Designing a minibinder against a DUF3343 domain-containing protein

The surface that the binder covers on this DUF3343 domain-containing protein, from a Clostridiaceae bacterium, is the side of a helix and the strand residues next to it. It combines nonpolar and aromatic side chains with a few polar ones. The binder, 87 residues long, meets it with its first two helices.

Target sequence: MEQQPEKKVNYVFLPDTASVMALYEVVHGASIRCTIAPTPREADHCCGVCLIFEDDTMQNKIRELAEAHAIPIDAFWSQSDRNDPERYRFC

Starting binder sequence: SKSFIEVLFESLLNDKLKEVVQMDPDINDKIFKVLLKIRKIVKKNKGKSPEEVIKKIKKELKKELDNTKDEELKEIIEEIMKDIEDQ

In silico complex, binder last:
């Protein structure tokens, strides 16, 4: 049995690529690590590009940064949310 | 409202981003950072002529080429430079 904690990948879905670029710049300016990624097919989201981040304690800060800069976020999505796709869906 | 220059380069950057996101994660992150630098140049120079903005973008891309040791990354940056020159 493996004893190490599993890494969790958290997703941020945004309505367009311009919003993805804007949020990335703001989040990285705040020293929060995130990367660009293709949107998972199971998320059924209209924009095929999203951001991912590994530190789930940063989700609220990312939301706050987006709100402060008027960047629209459609949803946050993670492994724990896979069985409830409408929990944070705004598409 | 956005200028013609902003609209043109945002379209080019969006198209390239969709291609890049399908690449290896390390490469896509590095190219994405290059695209963000281009976007910043466009936003800082929105009142300038297309020729002047293109010249500034090419200067930044040549700097990225000189600093890059990865041949695959260099090829992608050269592709972006050609796309900028063609449109």
């Amino acid at each position: 049995m493996e004893q190490q904690p599993e890494k969790k990948v958290n997703y941020v879905f945004l309505p367009d690529t311009a919003s993805v670029m804007a949020l990335y710049e703001v989040v990285h300016g705040a020293s929060i690590r995130c990367t660009i990624a293709p949107t998972p097919r199971e998320a059924d989201h209209c924009c095929g590009v999203c951001l991912i981040f590994e530190d789930d304690t940063m989700q609220n800060k990312i939301r706050e940064l987006a709100e402060a800069h008027a960047i629209p976020i459609d949803a946050f999505w993670s492994q724990s949310d896979r069985n409830d796709p409408e929990r944070y869906r705004f598409c | 409202s956005k200028s013609f220059i902003e609209v043109l380069f945002e379209s080019l950057l969006n198209d390239k981003l969709k291609e890049v996101v399908q690449m290896d994660p390390d490469i896509n992150d590095k190219i994405f950072k290059v695209l963000l630098k281009i976007r910043k140049i466009v936003k800082k120079n929105k009142g300038k002529s297309p020729e002047e903005v293109i010249k500034k973008i090419k200067k930044e891309l040549k700097k990225e080429l000189d600093n890059t040791k990865d041949e695959e990354l260099k090829e992608i940056i050269e592709e972006i430079m050609k796309d900028i020159e063609d449109q």

At the start, the binder's first helix lays Asn14, Leu17 and Val21 across the target, from Thr17 to Val49. Its second helix sets Phe32 and Leu36 against target Met21 and Tyr24. Every structure and every change in binding described here is a computed prediction, unconfirmed by measurement. Mutations are always in the binder, and each variant is built on the running best and compared with it.

Problem: What does Lys33→Asp do in the second helix?

Solution: The variant is predicted to bind better and becomes the running best. Lys33 only grazes target Tyr24, whereas Asp33 hydrogen-bonds to target His28, a natural partner for a carboxylate. That bond may explain the gain, though neighbors also shift: binder Asp29 moves its hydrogen bond from target Tyr24 to Thr35, and binder Lys40 loses its salt bridge to target Glu25.

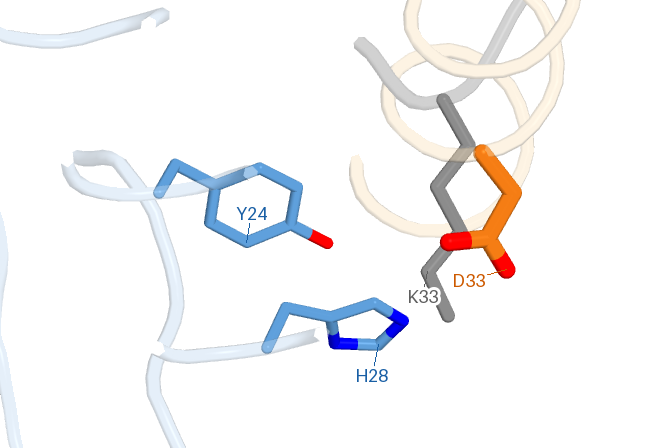
Lys33→Asp near target Tyr24 and His28, with the old side chain gray, the new one orange and the target's residues blue. In every panel, a dashed line is a polar contact in that particular model; some don't hold up in repeat predictions, and the text doesn't count them.

Problem: How does Arg39→Leu, further along that helix, fare?

Solution: The calculation disfavors it, so Arg39 stays. The arginine packs against target Ala22 and forms a salt bridge with Glu25. Leucine does neither and merely brushes target Met21. The position seems to need length and positive charge to reach the glutamate.

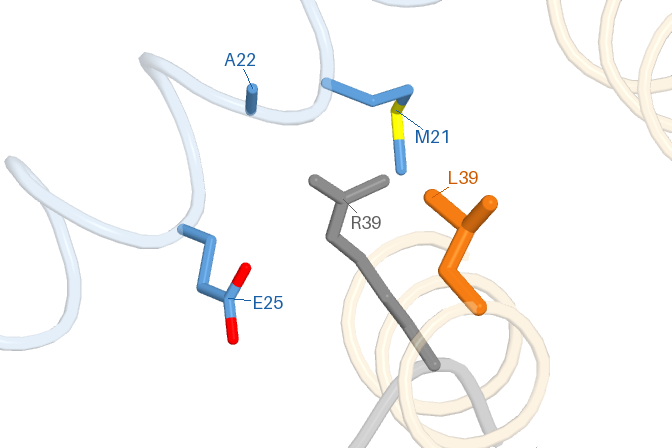
Arg39→Leu with target Met21, Ala22 and Glu25.

Problem: What follows from Phe9→Tyr, which adds a hydroxyl in the first helix?

Solution: This variant is favored by the calculation and carried forward. Phe9 has no consistent contact with the target, and Tyr9 only skims target Met21. Nearby, binder Leu13 now packs on target Thr17 and Met21, and binder Asn14 hydrogen-bonds to Thr17 instead of packing on it. The benefit may be indirect, through how the helix sits.

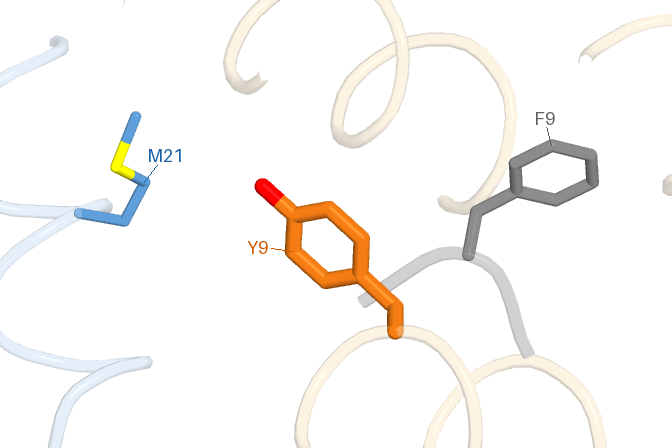
Phe9→Tyr beside target Met21.

Problem: What happens with Val21→Ile, a side chain one carbon larger?

Solution: It is predicted to bind worse, and valine is kept. Binder Val21 fits against target Ile36, Ala37, Pro38 and Val49 on the strands. Isoleucine holds only Pro38 and Val49, while binder Leu13 loses target Thr17 and binder Leu35 loses target Met21. The extra carbon probably keeps the helix from settling as closely.

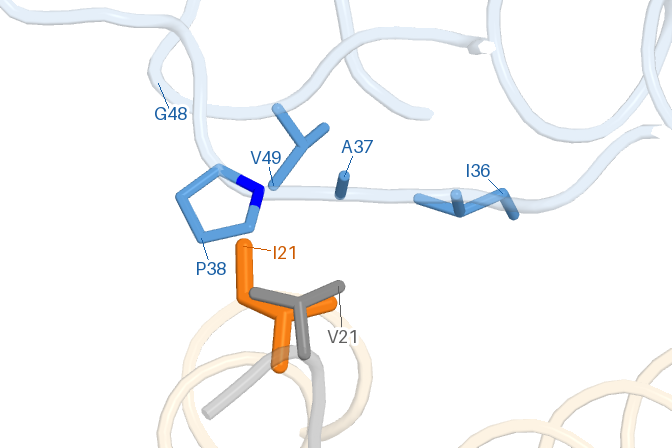
Val21→Ile among target Ile36, Ala37, Pro38, Gly48 and Val49.

Problem: And Val21→Tyr, an aromatic ring at the same position?

Solution: Predicted binding is far worse, and Val21 again remains. Of valine's partners on the target, tyrosine retains only Pro38. The disturbance spreads along the binder, with Glu10 leaving target Ala18, Leu13 leaving target Thr17, and Asp29 losing its bond to target Thr35. Both substitutions suggest a snug site with no room for anything larger than valine.

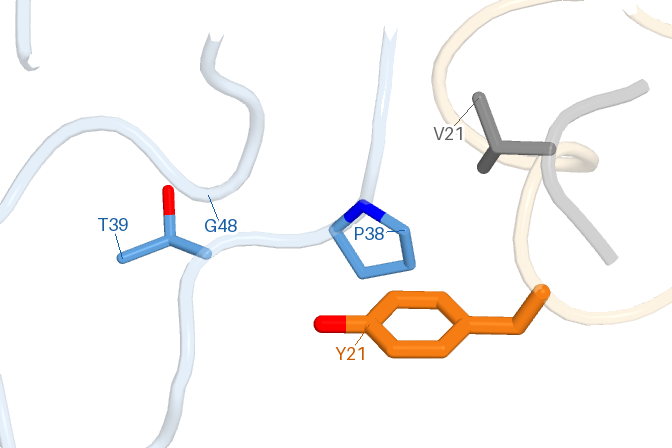
Val21→Tyr near target Pro38, Thr39 and Gly48, with the old binder laid onto the new pose.

Problem: What is the effect of Leu17→Phe in the first helix?

Solution: The calculation strongly disfavors it, and it is dropped. Binder Leu17 packs on target Thr17, Met21 and Val49, and phenylalanine keeps these while adding Val20 and Ile36. The second helix gains contacts too, but binder Glu10, Leu13 and Val21 lose target Ala18, Thr17 and Ile36, respectively. The ring may win its own contacts by displacing the rest of its helix, so touching more of the target need not mean a better fit.

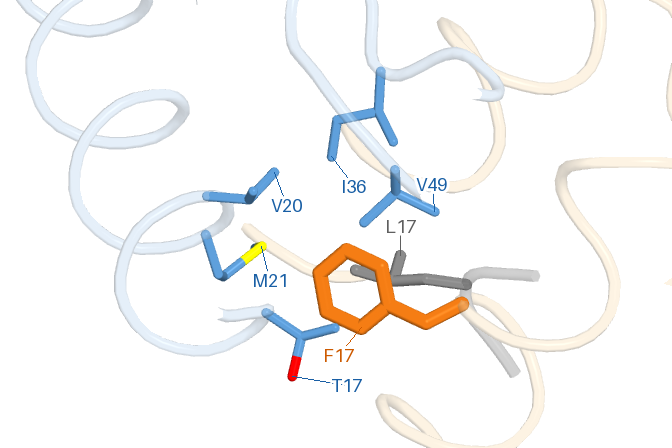
Leu17→Phe among target Thr17, Val20, Met21, Ile36 and Val49.

Problem: How does the second helix respond to Leu35→Lys/Lys40→Arg?

Solution: The pair is predicted to bind much worse and is set aside. Beforehand, binder Leu35 packs on target Met21 and binder Lys40 lightly touches target Glu25. The variant cannot be placed reliably on the target, so its contacts are unknown. A charge against nonpolar methionine is a plausible cause, but the two mutations are not separated here.

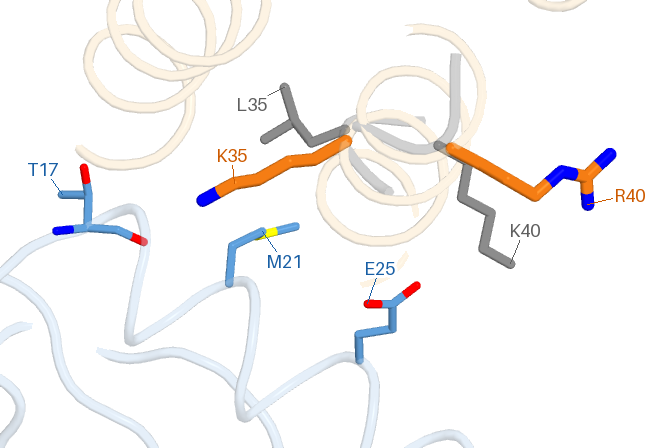
Leu35→Lys/Lys40→Arg near target Thr17, Met21 and Glu25, with the variant laid onto the earlier design's pose.

Problem: What about Leu17→Phe/Leu35→Ala, enlarging one side chain and shrinking another?

Solution: This combination is heavily disfavored, leaving the running best unchanged. Both leucines pack on target Met21, and without them the model finds no dependable binding arrangement. Leu17→Phe already does badly alone, so the cost of the alanine is unclear, but the smaller side chain brings no rescue.

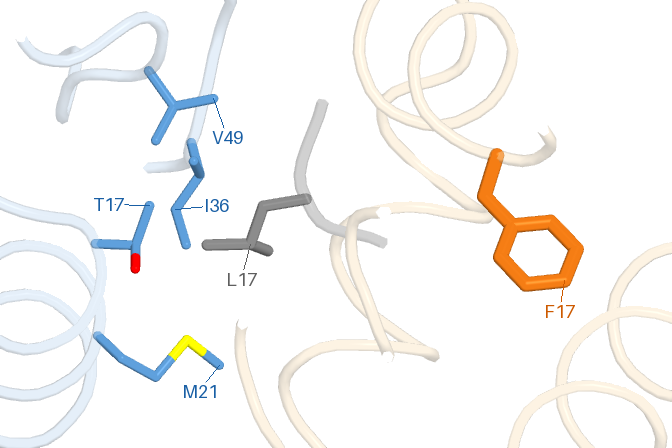
Leu17→Phe near target Thr17, Met21, Ile36 and Val49, with the variant laid onto the earlier design's pose.

Problem: What comes of Glu10→Gln/Leu13→Val in the first helix?

Solution: The variant is predicted to bind better, and both mutations join the running best. Gln10 keeps the glutamate's packing on target Ala18 and adds a hydrogen bond to target Thr17. Val13 still covers target Met21 but, in this model, gives up the leucine's contact with Thr17. A neutral amide and a smaller neighbor may suit this end of the target helix, though neither can be credited alone.

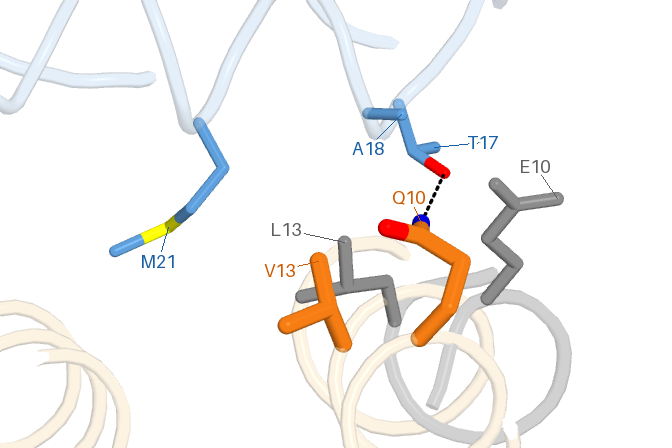
Glu10→Gln/Leu13→Val with target Thr17, Ala18 and Met21.

Problem: What does Gln22→Asn do in the loop after the first helix?

Solution: It is disfavored by the calculation, so Gln22 is retained. Glutamine just reaches target Pro38, and the shorter asparagine makes no lasting contact. So faint a touch is a thin explanation, and an effect on the loop's shape is also possible.

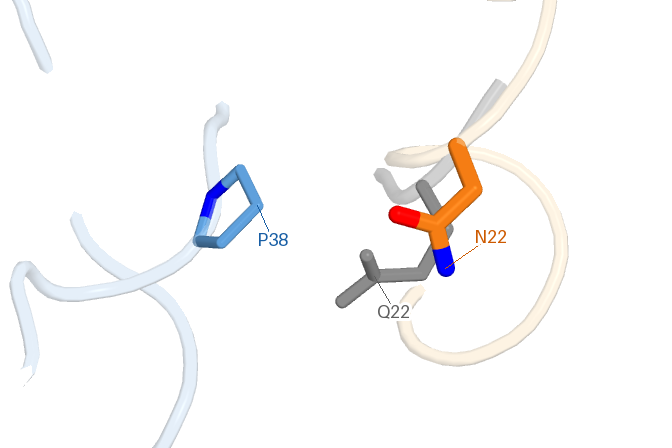
Gln22→Asn beside target Pro38.

Problem: How does Phe32→Leu, which removes a ring from the second helix, turn out?

Solution: Worse binding is predicted, and the phenylalanine stays. Both side chains pack on target Tyr24 and Ile36, and the variant even gains a hydrogen bond from binder Asn28 to the backbone of target Ile36. The contacts alone do not explain the result. A broad, flat ring may fill the space beside the tyrosine better than leucine can.

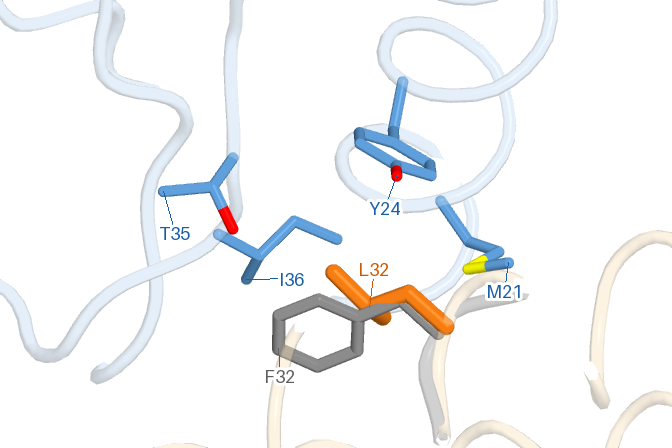
Phe32→Leu with target Met21, Tyr24, Thr35 and Ile36.

Problem: What happens when Asp29→Leu makes a charged position in the second helix nonpolar?

Solution: The calculation favors it, and Leu29 enters the running best. Asp29 hydrogen-bonds to target Thr35, which leucine only brushes, so the contacts do not account for the gain. Leucine's greater preference for helices could help, as could removing a charge that is costly to strip of water.

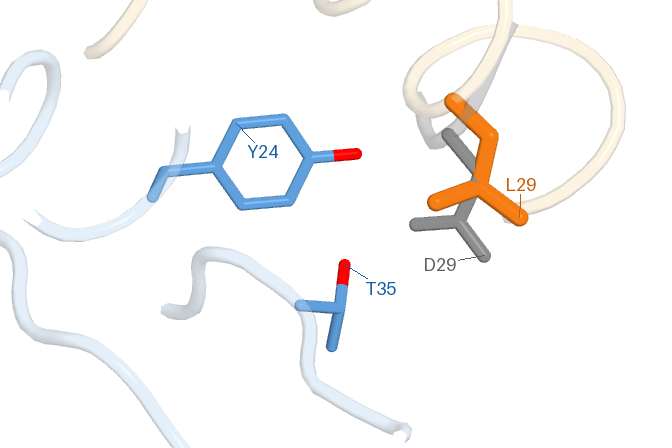
Asp29→Leu near target Tyr24 and Thr35.

Problem: How does the running best take Val13→Leu/Phe32→Leu?

Solution: It is predicted to bind far worse, and neither mutation is kept. Val13 by now packs on target Thr17 and Met21, while Leu13 reaches only Met21, and binder Leu17 trades target Met21 for Thr17. Leu32 has the same partners as the ring it replaces. Since Phe32→Leu is already disfavored alone, the loss cannot be pinned on position 13.

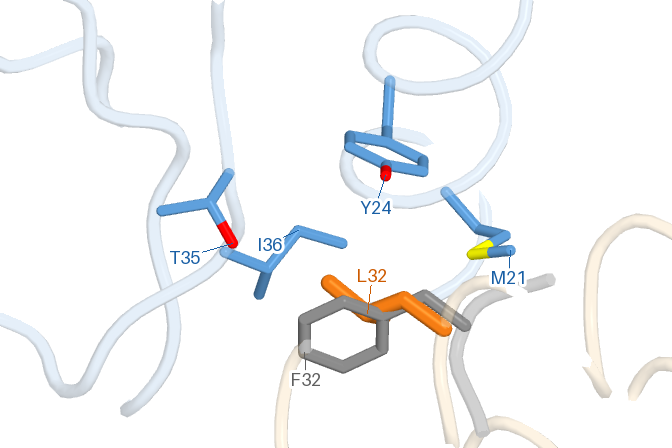
Phe32→Leu in the double variant, with target Met21, Tyr24, Thr35 and Ile36.

Problem: What does Leu36→Ile, a change of shape at equal size, do in the second helix?

Solution: The variant is disfavored by the calculation, and Leu36 remains. Either residue packs on target Met21, Tyr24 and Glu25, but with isoleucine, binder Lys43 loses its salt bridge to Glu25. Branching next to the backbone may shift the helix enough to separate those charges.

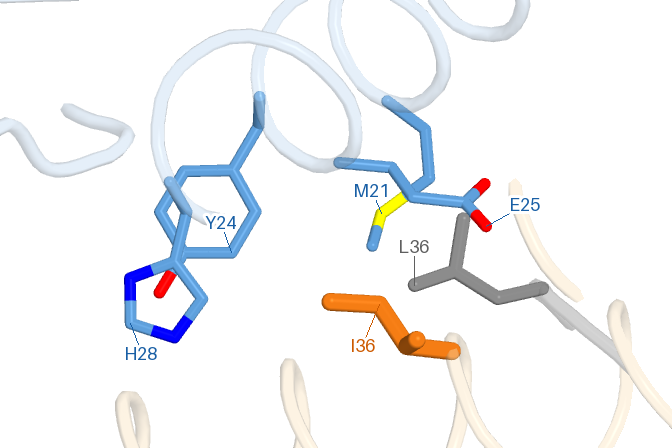
Leu36→Ile with target Met21, Tyr24, Glu25 and His28.

Problem: What is the result of Lys82→Arg in the fourth helix?

Solution: Predicted binding is essentially unchanged, and the running best keeps Lys82. Neither side chain has a regular contact with the target, and the charge is preserved, which fits the neutral result.

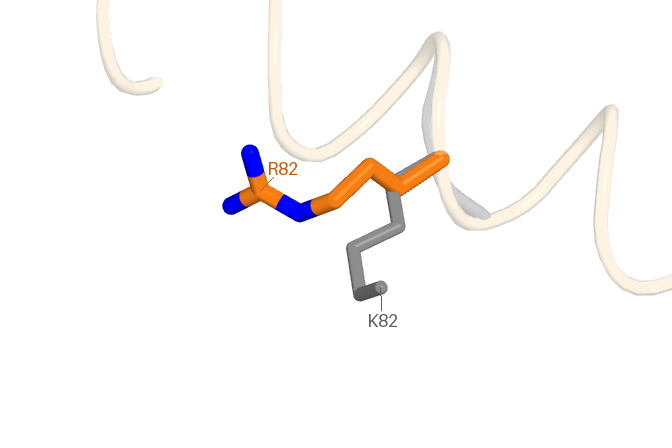
Lys82→Arg with the old binder laid onto the new pose and no target residue close enough to draw.

Problem: How does Phe32→Leu behave alone, now that Leu29 is present?

Solution: It is strongly disfavored by the calculation, and Phe32 is kept. Leucine again touches target Tyr24 and Ile36. Binder Asn28 bonds to the backbone of target Ile36 and binder Leu36 gains target His28, while binder Val13 loses target Thr17. This mutation is thus enough for a large predicted loss without Val13→Leu, reinforcing the inference that the ring's size and shape matter.

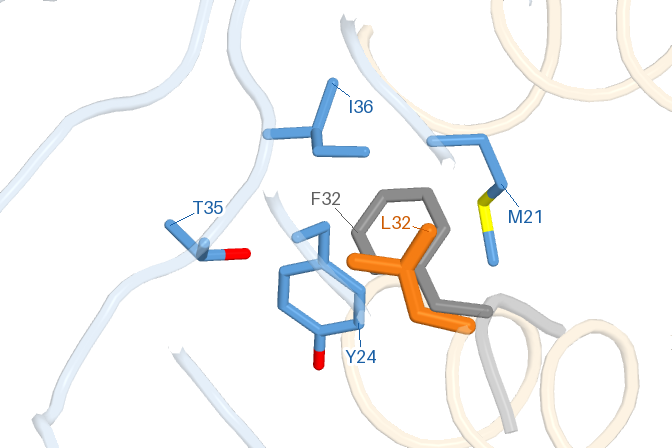
Phe32→Leu with target Met21, Tyr24, Thr35 and Ile36.

The best design overall carries Phe9→Tyr/Glu10→Gln/Leu13→Val/Asp29→Leu/Lys33→Asp. It is predicted to bind far better than the start, with a confidently modelled interface.

Final binder sequence: SKSFIEVLYQSLVNDKLKEVVQMDPDINLKIFDVLLKIRKIVKKNKGKSPEEVIKKIKKELKKELDNTKDEELKEIIEEIMKDIEDQ

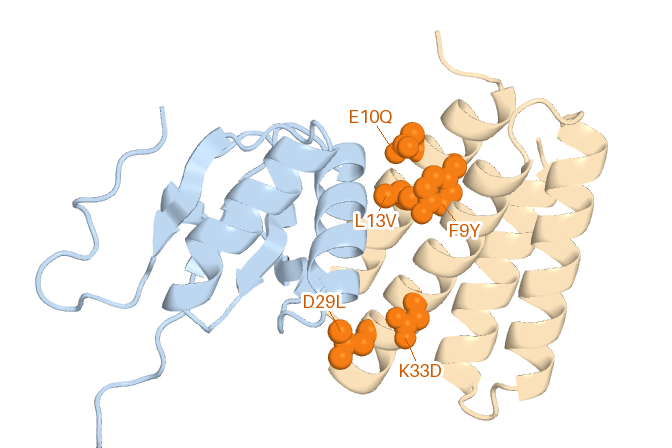
The whole final complex, with the target pale blue, the binder pale orange and the side chains that differ from the start as orange spheres.

For this target, the predictions favor a closely fitted nonpolar center. Binder Val13, Leu17, Leu35 and Leu36 surround target Met21, with leucine preferred to phenylalanine at 17 and to isoleucine at 36. The target's strand patch of Ile36, Ala37, Pro38 and Val49 suits a small valine at binder position 21, while target Tyr24 and Ile36 suit an aromatic ring at binder position 32.

Around that center, the favored design places long positive side chains, Arg39 and Lys43, against target Glu25, and the neutral amides Gln10 and Asn14 by target Ala18 and Thr17. Binder Tyr9, Leu29 and Asp33 are also favored, though none holds a firm contact in the final model. The predictions argue against enlarging binder positions 17 or 21, removing the ring at 32, making 39 nonpolar or shortening Gln22, and more tentatively against replacing Leu35, which is only changed alongside other mutations.